# A nanobody against Ribonuclease VapC, swap by swap

The starting design is a 119-residue nanobody, modelled against a largely helical face of Ribonuclease VapC from the Microgenomates group. Every effect described here rests on an assessment of a predicted interface, so both structures and outcomes are computed, not measured.

Target sequence: MDKFLIDSDIIIWYLKGRDKEVQLLEELSRKGELFTSVVTIAEIRAGLTKDAKKIIRELKNIFKPLDITEEIAELTGEFKQKYKLDIADMFIAATAVVNKLTLVTYNKKHFSMPQIKLYSVSTPR

Starting nanobody: QVQLQESGGGLVQSGGSLRLSCAASRNISRLPRVGWYRQAPGNQRELVASINSFDVLEYVDSVKGRFTISRDIAENTVYLQMNSLNPEDTAVYYCKGNEVVRRILPAYWGKGTQVTVSS

Predicted starting complex, target first:
């Protein structure tokens, strides 16, 4: 049973109703469990003005939120030092590595670490 | 598992209107997304319009301004109002709904309703 960590861009398109991301999530949920990071929840919540509580509640029903643990925070710092990328992306990378999740993202070049397993998705058109 | 039943299809002249109904066996306010899709002979099934549980709407470009998706929670029904129909809208129209079951996002389809637009 696979375990998938879903990045914010995919969840945002799902919330906008775009069919490609809905179909992707349908496919992934047949293959395994869907997870997100509390960092991703924060990013999404920051962009919401209407129905925020209802939207976040629906997301938590679909995606299991994963907390930032001390182990994840420390690995995030190591990744930030080594890769010079946005700290939010380094939290996502560390969450995937520590929890042994397959990362699903359109932004593959920010996740070139050899420790990360990436799900093969097509760039949206 | 939600069951979906389409109705309201039929034969209509070009320029005419139809309203399709998708009756759901479960409370539609709890379905993350309900959408209308269509399939003409020889083509793949394509999205026409969708509405999610937050009333965010999506339309394929070819129907924007002509079709309107809506829902009536009291009647547990999703509607597709189709105006200014043309022969290219001829297809079987399907209702698709998503549920959430233990972090799984399954999809269910109705049996379809035929829309035929004559010139």
């Amino acid at each position: 049973m696979d375990k998938f960590l879903i990045d914010s861009d995919i969840i945002i398109w799902y919330l906008k109703g775009r069919d490609k991301e809905v179909q992707l999530l349908e496919e992934l949920s047949r293959k395994g469990e869907l997870f997100t990071s509390v960092v991703t929840i924060a990013e999404i919540r920051a962009g919401l003005t209407k129905d925020a509580k209802k939207i976040i509640r629906e997301l938590k029903n679909i995606f299991k939120p994963l907390d930032i643990t001390e182990e994840i925070a420390e690995l995030t710092g190591e990744f930030k030092q080594k890769y010079k990328l946005d700290i939010a992306d380094m939290f996502i990378a560390a969450t995937a590595v520590v929890n042994k999740l397959t990362l699903v993202t359109y932004n593959k070049k920010h996740f070139s670490m050899p420790q990360i397993k990436l799900y093969s998705v097509s760039t949206p058109r | 598992q939600v069951q979906l039943q389409e109705s309201g299809g039929g034969l209509v002249q070009s320029g005419g209107s139809l309203r399709l109904s998708c009756a759901a066996s479960r409370n539609i306010s709890r379905l993350p997304r309900v959408g209308w899709y269509r399939q003409a002979p020889g083509n793949q099934r394509e999205l026409v319009a969708s509405i999610n549980s937050f009333d965010v709407l999506e339309y394929v470009d070819s129907v924007k301004g002509r079709f309107t998706i809506s829902r009536d929670i009291a009647e547990n029904t999703v509607y597709l109002q189709m105006n200014s129909l043309n022969p290219e809208d001829t297809a079987v129209y399907y209702c698709k709904g998503n549920e959430v079951v233990r972090r799984i996002l399954p999809a269910y389809w109705g049996k379809g309703t035929q829309v035929t637009v004559s010139s």

Numbering runs sequentially along each chain, without an antibody scheme. In CDR1, R33 forms a salt bridge with target D19, which framework residues Y37 and L47 also touch. In CDR2, S53 hydrogen-bonds to target K54 and E58, and F54 lies against target K54, I55 and E58. CDR3 reaches target E26 through K96 and N98, while V100 through L105 spread over target L25, S29 and the stretch from K60 to K64.

Each variant is compared with the template, the best design up to that point. Both chains start with an E58, so target residues are always labelled as such.

## S to N at position 53, V to P at position 100

This pair gives a large predicted loss, and the variant cannot be placed reliably on the target. In the template, S53 hydrogen-bonds to target K54 and E58, and V100 rests against target N61 and I62. Asparagine alters the hydrogen-bonding geometry and proline constrains the CDR3 backbone, so either could be responsible.

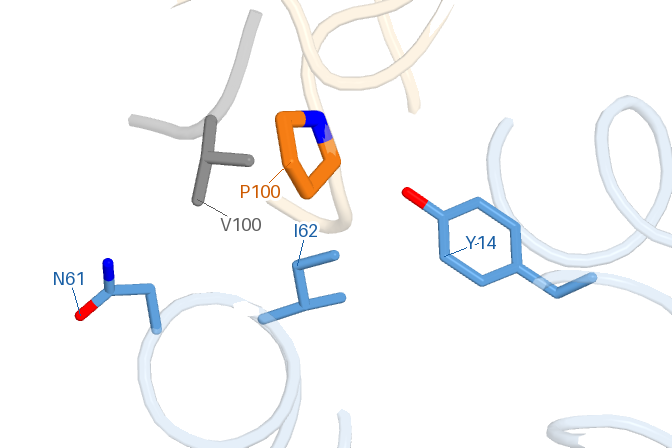
V to P at position 100, overlaid on the template's pose near target Y14, N61 and I62, with the old side chain gray, the new one orange and target residues blue. Dashes in these pictures mark polar contacts in a single prediction; a bond that most other predictions lack is treated as absent in the text.

## E to R at position 58

This CDR2 swap is computed to be strongly favorable. The glutamate only grazes target G17, whereas arginine lies along both G17 and R18 in that target loop. Simple charge pairing is a poor explanation, since the new partner is itself an arginine. More likely, the long chain and flat guanidinium group cover surface that glutamate cannot reach. This variant becomes the template.

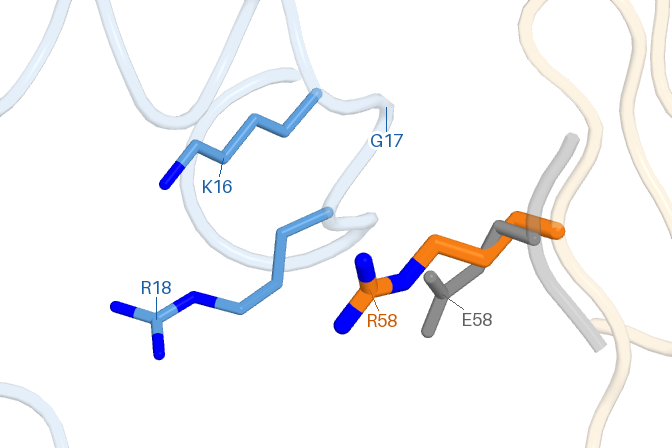
E to R at position 58, beside target K16, G17 and R18.

## L to F at position 105

The variant ranks about level with the template. In CDR3, L105 sits against target Y14, L25 and I62, and its backbone hydrogen-bonds to target S29. Phenylalanine keeps all of this and also touches target E26. The mostly hydrophobic patch seems to accept a ring without rewarding it, and leucine stays.

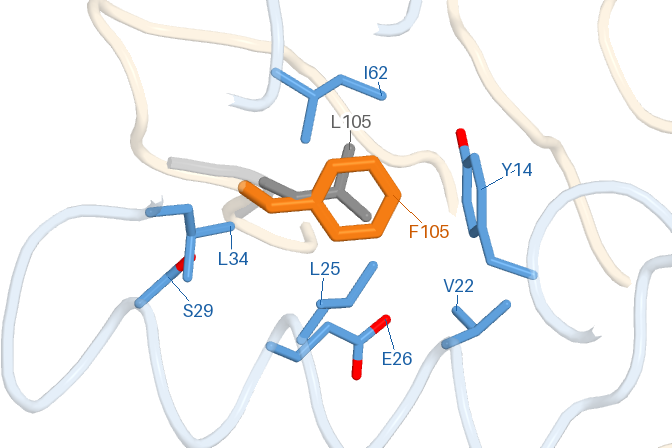
L to F at position 105, among target Y14, L25, E26, S29 and I62.

## R to H at position 58, V to P at position 100, L to P at position 105

Together these swaps are predicted to be severely damaging, and no dependable binding mode emerges. Histidine lacks the reach of R58 across target G17 and R18. The prolines replace hydrophobic contacts around target I62 and remove backbone NH groups, possibly disrupting the bond from position 105 to target S29. Their separate costs are unknown.

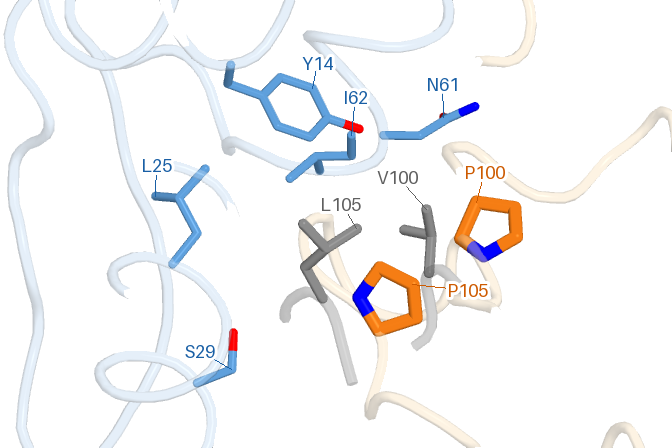
L to P at position 105 and V to P at position 100, overlaid on the template's pose near target Y14, L25, S29, N61 and I62.

## A to V at position 107

Valine here in CDR3 ranks lower. It touches target E26 just as alanine does, but nearby L105 now also meets E26, and I104 loses its contact with target S29. The branched side chain may nudge the loop out of its preferred seat, although the contacts show no obvious clash.

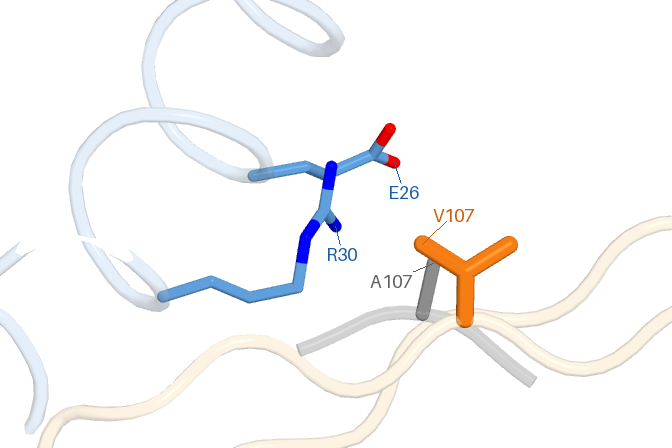
A to V at position 107, next to target E26 and R30.

## P to N at position 32, R to K at position 58

The result is a large predicted loss. In CDR1, P32 leans on target E58, while asparagine hydrogen-bonds to target Y14 instead. Lysine keeps the charge at position 58 but only brushes target G17, R18 and D19, and I104 again leaves target S29. This fits the idea that arginine's shape matters, though the asparagine may share the blame.

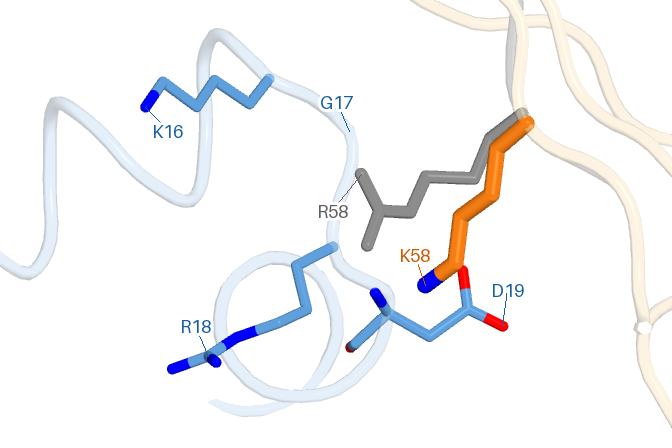
R to K at position 58, near target K16, G17, R18 and D19.

## S to T at position 53, R to K at position 103

These conservative swaps rank far lower, leaving the nanobody's placement uncertain. Threonine adds a methyl group where S53 bonds to target K54 and E58. In this model of the template, R103 makes a salt bridge with target E33 and a backbone bond with target L34, and touches target K64. Its partners vary between models, so the cost of lysine is hard to interpret.

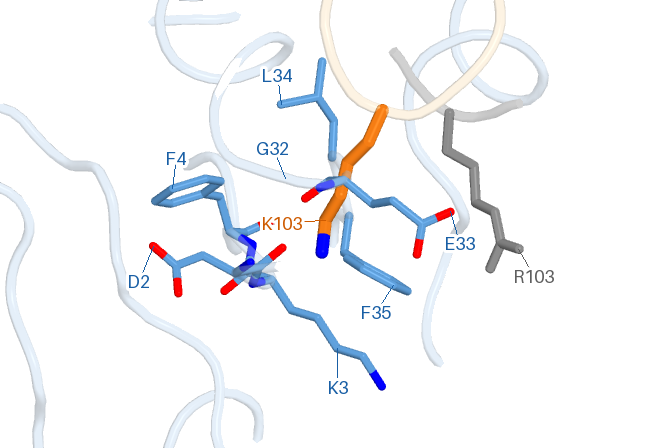
R to K at position 103, overlaid on the template's pose near target G32, E33, L34 and F35.

## P to V at position 32, R to F at position 33

This CDR1 pair is predicted to be advantageous. Valine keeps proline's contact with target E58. Phenylalanine gives up the salt bridge to target D19 but lies across both D19 and V22. In CDR2, N52 and F54 gain contacts with target G17 and L15, respectively, while I104 and L105 lose theirs with target S29 and L25. Closer seating on the CDR2 side may explain the gain, and both swaps enter the template.

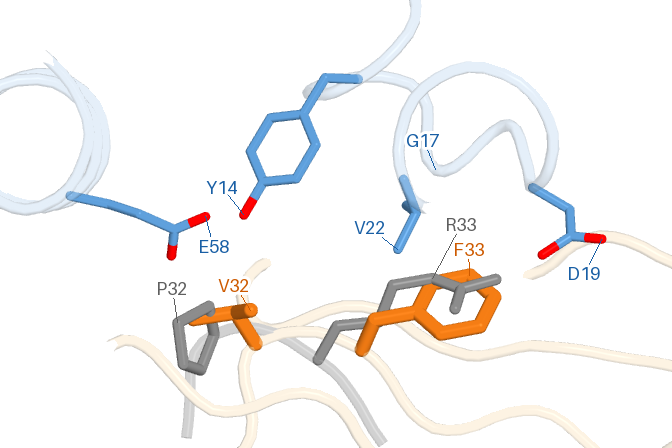
R to F at position 33 and P to V at position 32, with target Y14, G17, D19, V22 and E58.

## V to N at position 32, R to E at position 58

The combination is computed to be highly unfavorable, with no trustworthy docking. Asparagine makes the contact with target E58 polar. Restoring glutamate removes an arginine that, in this template, covers target G17 and R18 and hydrogen-bonds to the backbone of target K16. Given the earlier single swap, that reversal probably accounts for much of the loss.

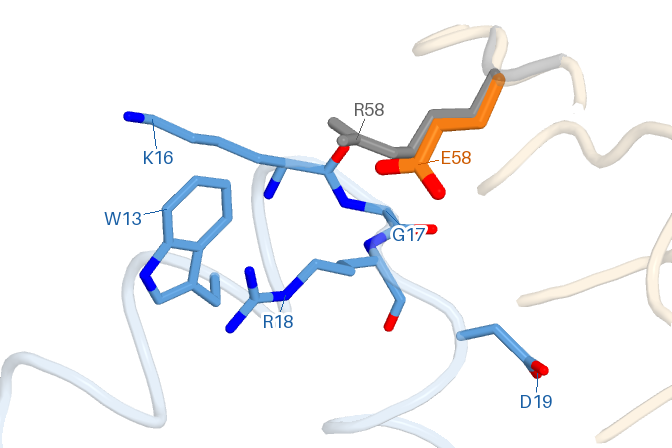
R to E at position 58, overlaid on the template's pose near target K16, G17, R18 and D19.

## F to L at position 33, S to E at position 53, V to S at position 56

A steep predicted loss follows, and the complex has no well-defined arrangement. Leucine offers less surface to target D19 and V22, and serine removes the nonpolar contact that V56 makes with target K16. Glutamate at position 53 would face target E58, replacing a hydrogen bond with likely repulsion. Any of these could contribute.

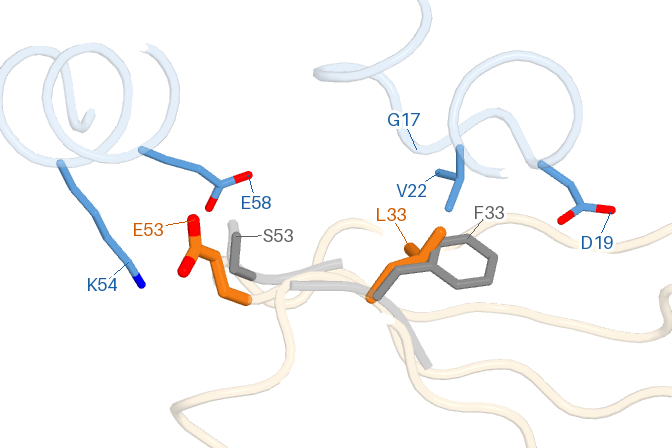
F to L at position 33 and S to E at position 53, overlaid on the template's pose near target D19, V22, K54 and E58.

## V to Y at position 32, F to Q at position 33

This variant ranks far below the template. Tyrosine meets target Y14 instead of target E58. Glutamine only skims target G17 and V22, providing neither phenylalanine's cover over target D19 nor arginine's salt bridge. The contacts of N52 with target G17 and F54 with target L15 also go, suggesting that CDR2 loosens too.

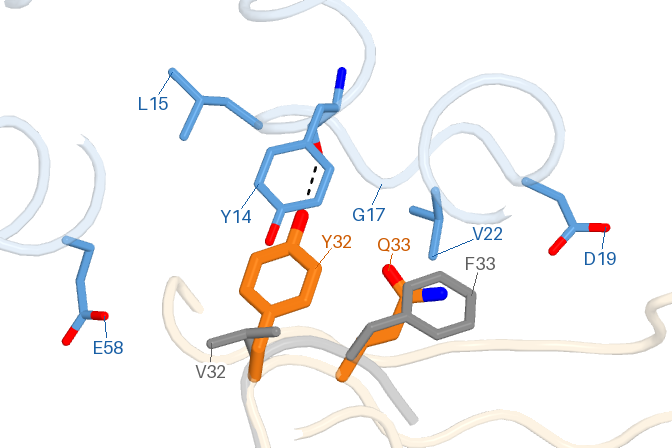
V to Y at position 32 and F to Q at position 33, around target Y14, G17, D19, V22 and E58.

## V to M at position 34, F to G at position 54, R to Y at position 58

These swaps are predicted to be very damaging, and the model finds no convincing fit. V34 has no consistent target contact, so methionine would probably act indirectly. Glycine deletes the ring that spans target L15, K54, I55 and E58, and tyrosine displaces arginine from the target's K16 to R18 stretch. Two substantial contacts are thus altered at once.

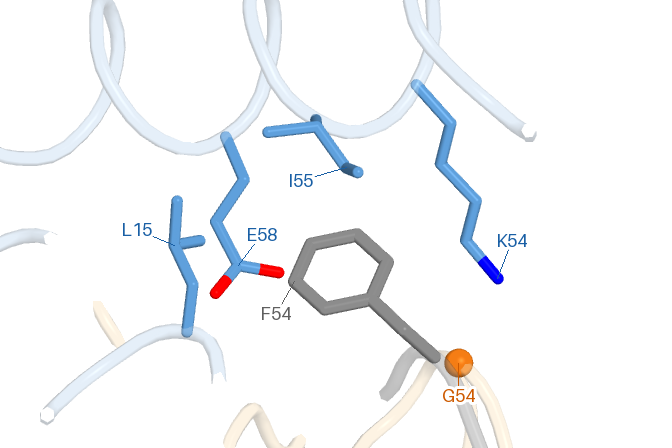
F to G at position 54, overlaid on the template's pose near target L15, K54, I55 and E58.

## R to L at position 58, V to F at position 100, A to R at position 107

The trio is computed to be strongly unfavorable. Leucine loses the hydrogen bond to target K16 and hardly reaches that loop. F100 keeps valine's partners, target N61 and I62. R107 gains a salt bridge with target E26 but sits near the like charge of target R30. Meanwhile V32, F33 and N52 each lose a contact, so CDR1 and CDR2 may give up more than CDR3 adds.

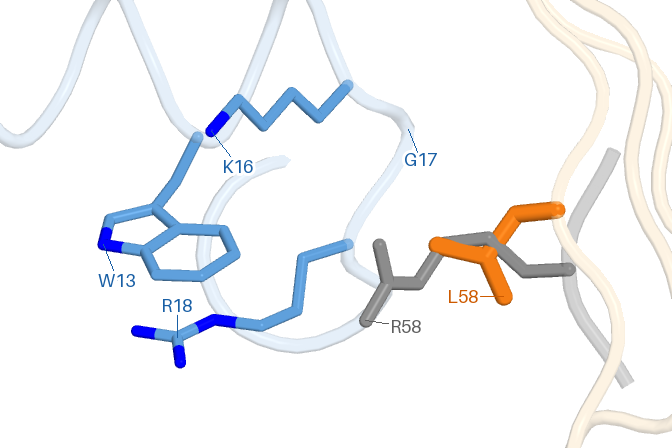
R to L at position 58, near target W13, K16, G17 and R18.

## V to R at position 32, R to L at position 58, R to Y at position 103

Here the predicted loss is large. R32 adds a salt bridge with target E58. Y103 trades arginine's bonds to the backbone of target K60 and F63 for a backbone bond with target N61, and lies along target N61 to K64. Leucine again makes scant contact with the target loop, while S53 loses its bond to target K54 and F33 leaves target D19. The new contacts apparently cannot compensate.

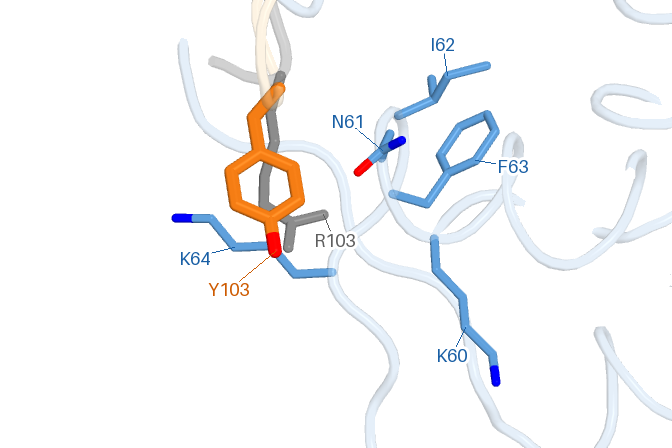
R to Y at position 103, along target K60 to K64.

## V to R at position 32, F to M at position 33, S to Q at position 53

This set ranks much lower. R32 forms the salt bridge with target E58 and hydrogen-bonds to target Y14. Methionine touches target G17 and V22 but not D19, and glutamine loses serine's bonds to target K54 and E58. N52 and F54 each shed a contact as well. As before, an added salt bridge does not seem to offset the disturbance around it.

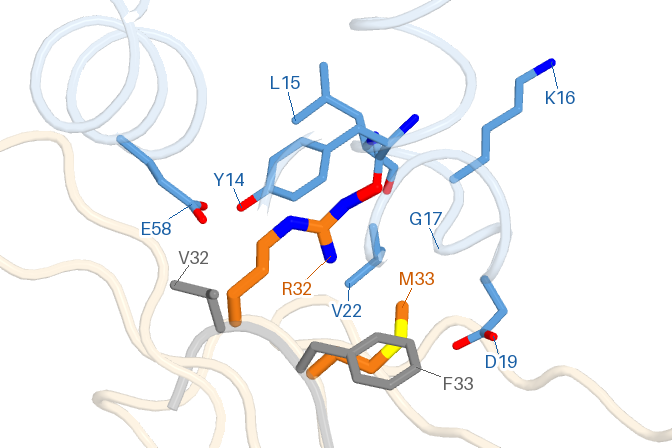
V to R at position 32 and F to M at position 33, among target Y14, G17, D19, V22 and E58.

## F to R at position 33, I to V at position 104, P to V at position 106

The three swaps bring a predicted gain. Arginine restores the salt bridge with target D19 and still touches target V22. V104 settles against target S29 and R30, where isoleucine only grazed S29. Neither residue at position 106 makes a consistent contact, but removing proline may let CDR3 relax, and L105 now reaches target Y14 and L25. N52, F54 and R103 each lose a contact. No single swap can be credited, and all three carry forward.

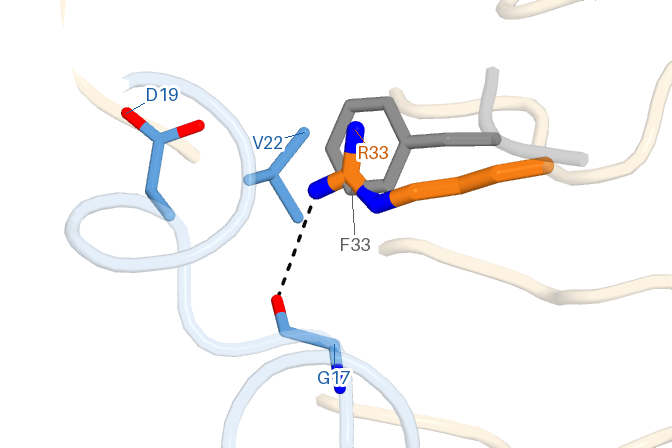
F to R at position 33, beside target G17, D19 and V22.

## V to S at position 32

Serine is predicted to be tolerated, with essentially no change in rank. In this template, valine makes only glancing contact with target Y14 and E58, and serine just brushes Y14. There seems to be little to lose, and valine is retained.

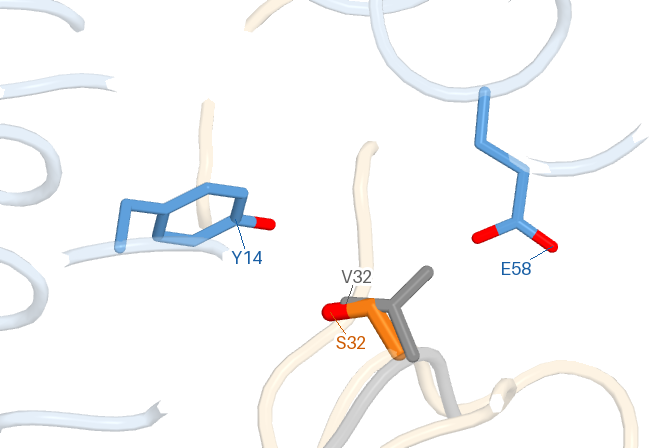
V to S at position 32, near target Y14 and E58.

## V to T at position 32, L to F at position 105

This pair is computed to be unfavorable. Threonine sits more firmly against target E58, and phenylalanine adds target I62 to leucine's contacts while keeping the bond to target S29. The contacts do not explain the loss. F105 was neutral in an earlier template, so threonine, the altered CDR3 or their combination could be responsible.

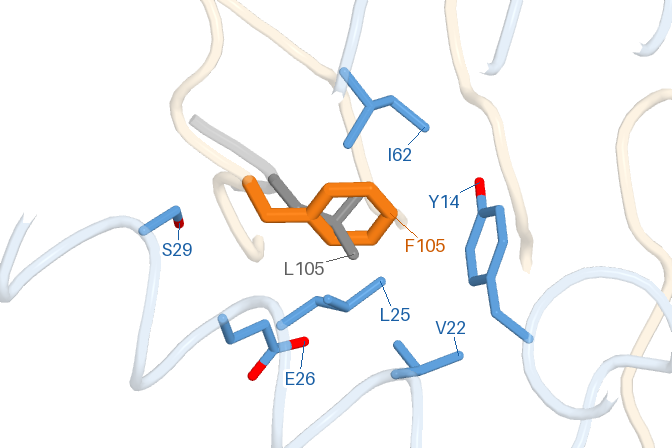
L to F at position 105, among target Y14, L25, E26, S29 and I62.

## The resulting design

The best design is the template that acquired R33, V104 and V106. It ranks far above the start, and its interface is predicted with confidence. The net swaps are P to V at position 32, E to R at position 58, I to V at position 104 and P to V at position 106.

Final nanobody: QVQLQESGGGLVQSGGSLRLSCAASRNISRLVRVGWYRQAPGNQRELVASINSFDVLRYVDSVKGRFTISRDIAENTVYLQMNSLNPEDTAVYYCKGNEVVRRVLVAYWGKGTQVTVSS

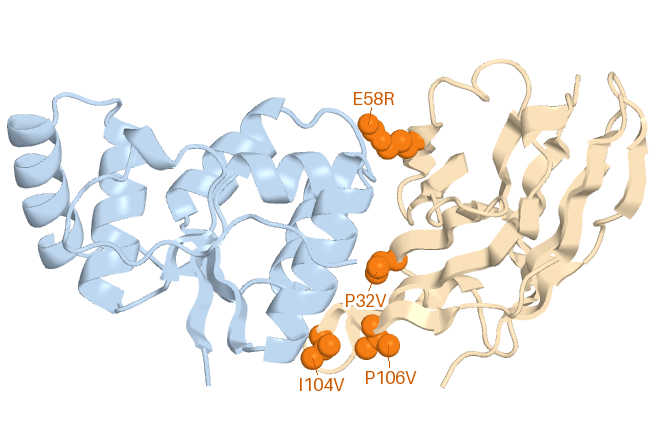
The whole final complex, with the target pale blue, the nanobody pale orange and side chains that differ from the start as orange spheres.

## What this target wants from a binder

The predictions most clearly favor arginine at position 58, lying across target G17 and R18. Every variant replacing it ranks far lower, though each carries other swaps. Beside that loop, target D19 and V22 suit arginine or phenylalanine at position 33, with Y37 and L47 also meeting D19. The favored CDR2 keeps a small hydrogen-bonding S53 and an aromatic F54 against the helix bearing target K54 and E58, with N52 and V56 at target L15 and K16.

In CDR3, the favored designs keep K96 and N98 bonded to target E26 and R103 near target K60 and K64. They use nonpolar residues elsewhere: V100 on target N61 and I62, V104 on target S29 and R30, and L105 on target Y14 and L25. Alanine is preferred to valine at position 107, and valine or serine serves at position 32.

Evidence from combined swaps argues for avoiding proline at positions 100 and 105, replacements of S53, and large residues at position 32. Extra salt bridges bring no predicted gain in the variants where they come with weaker contact along the target loop.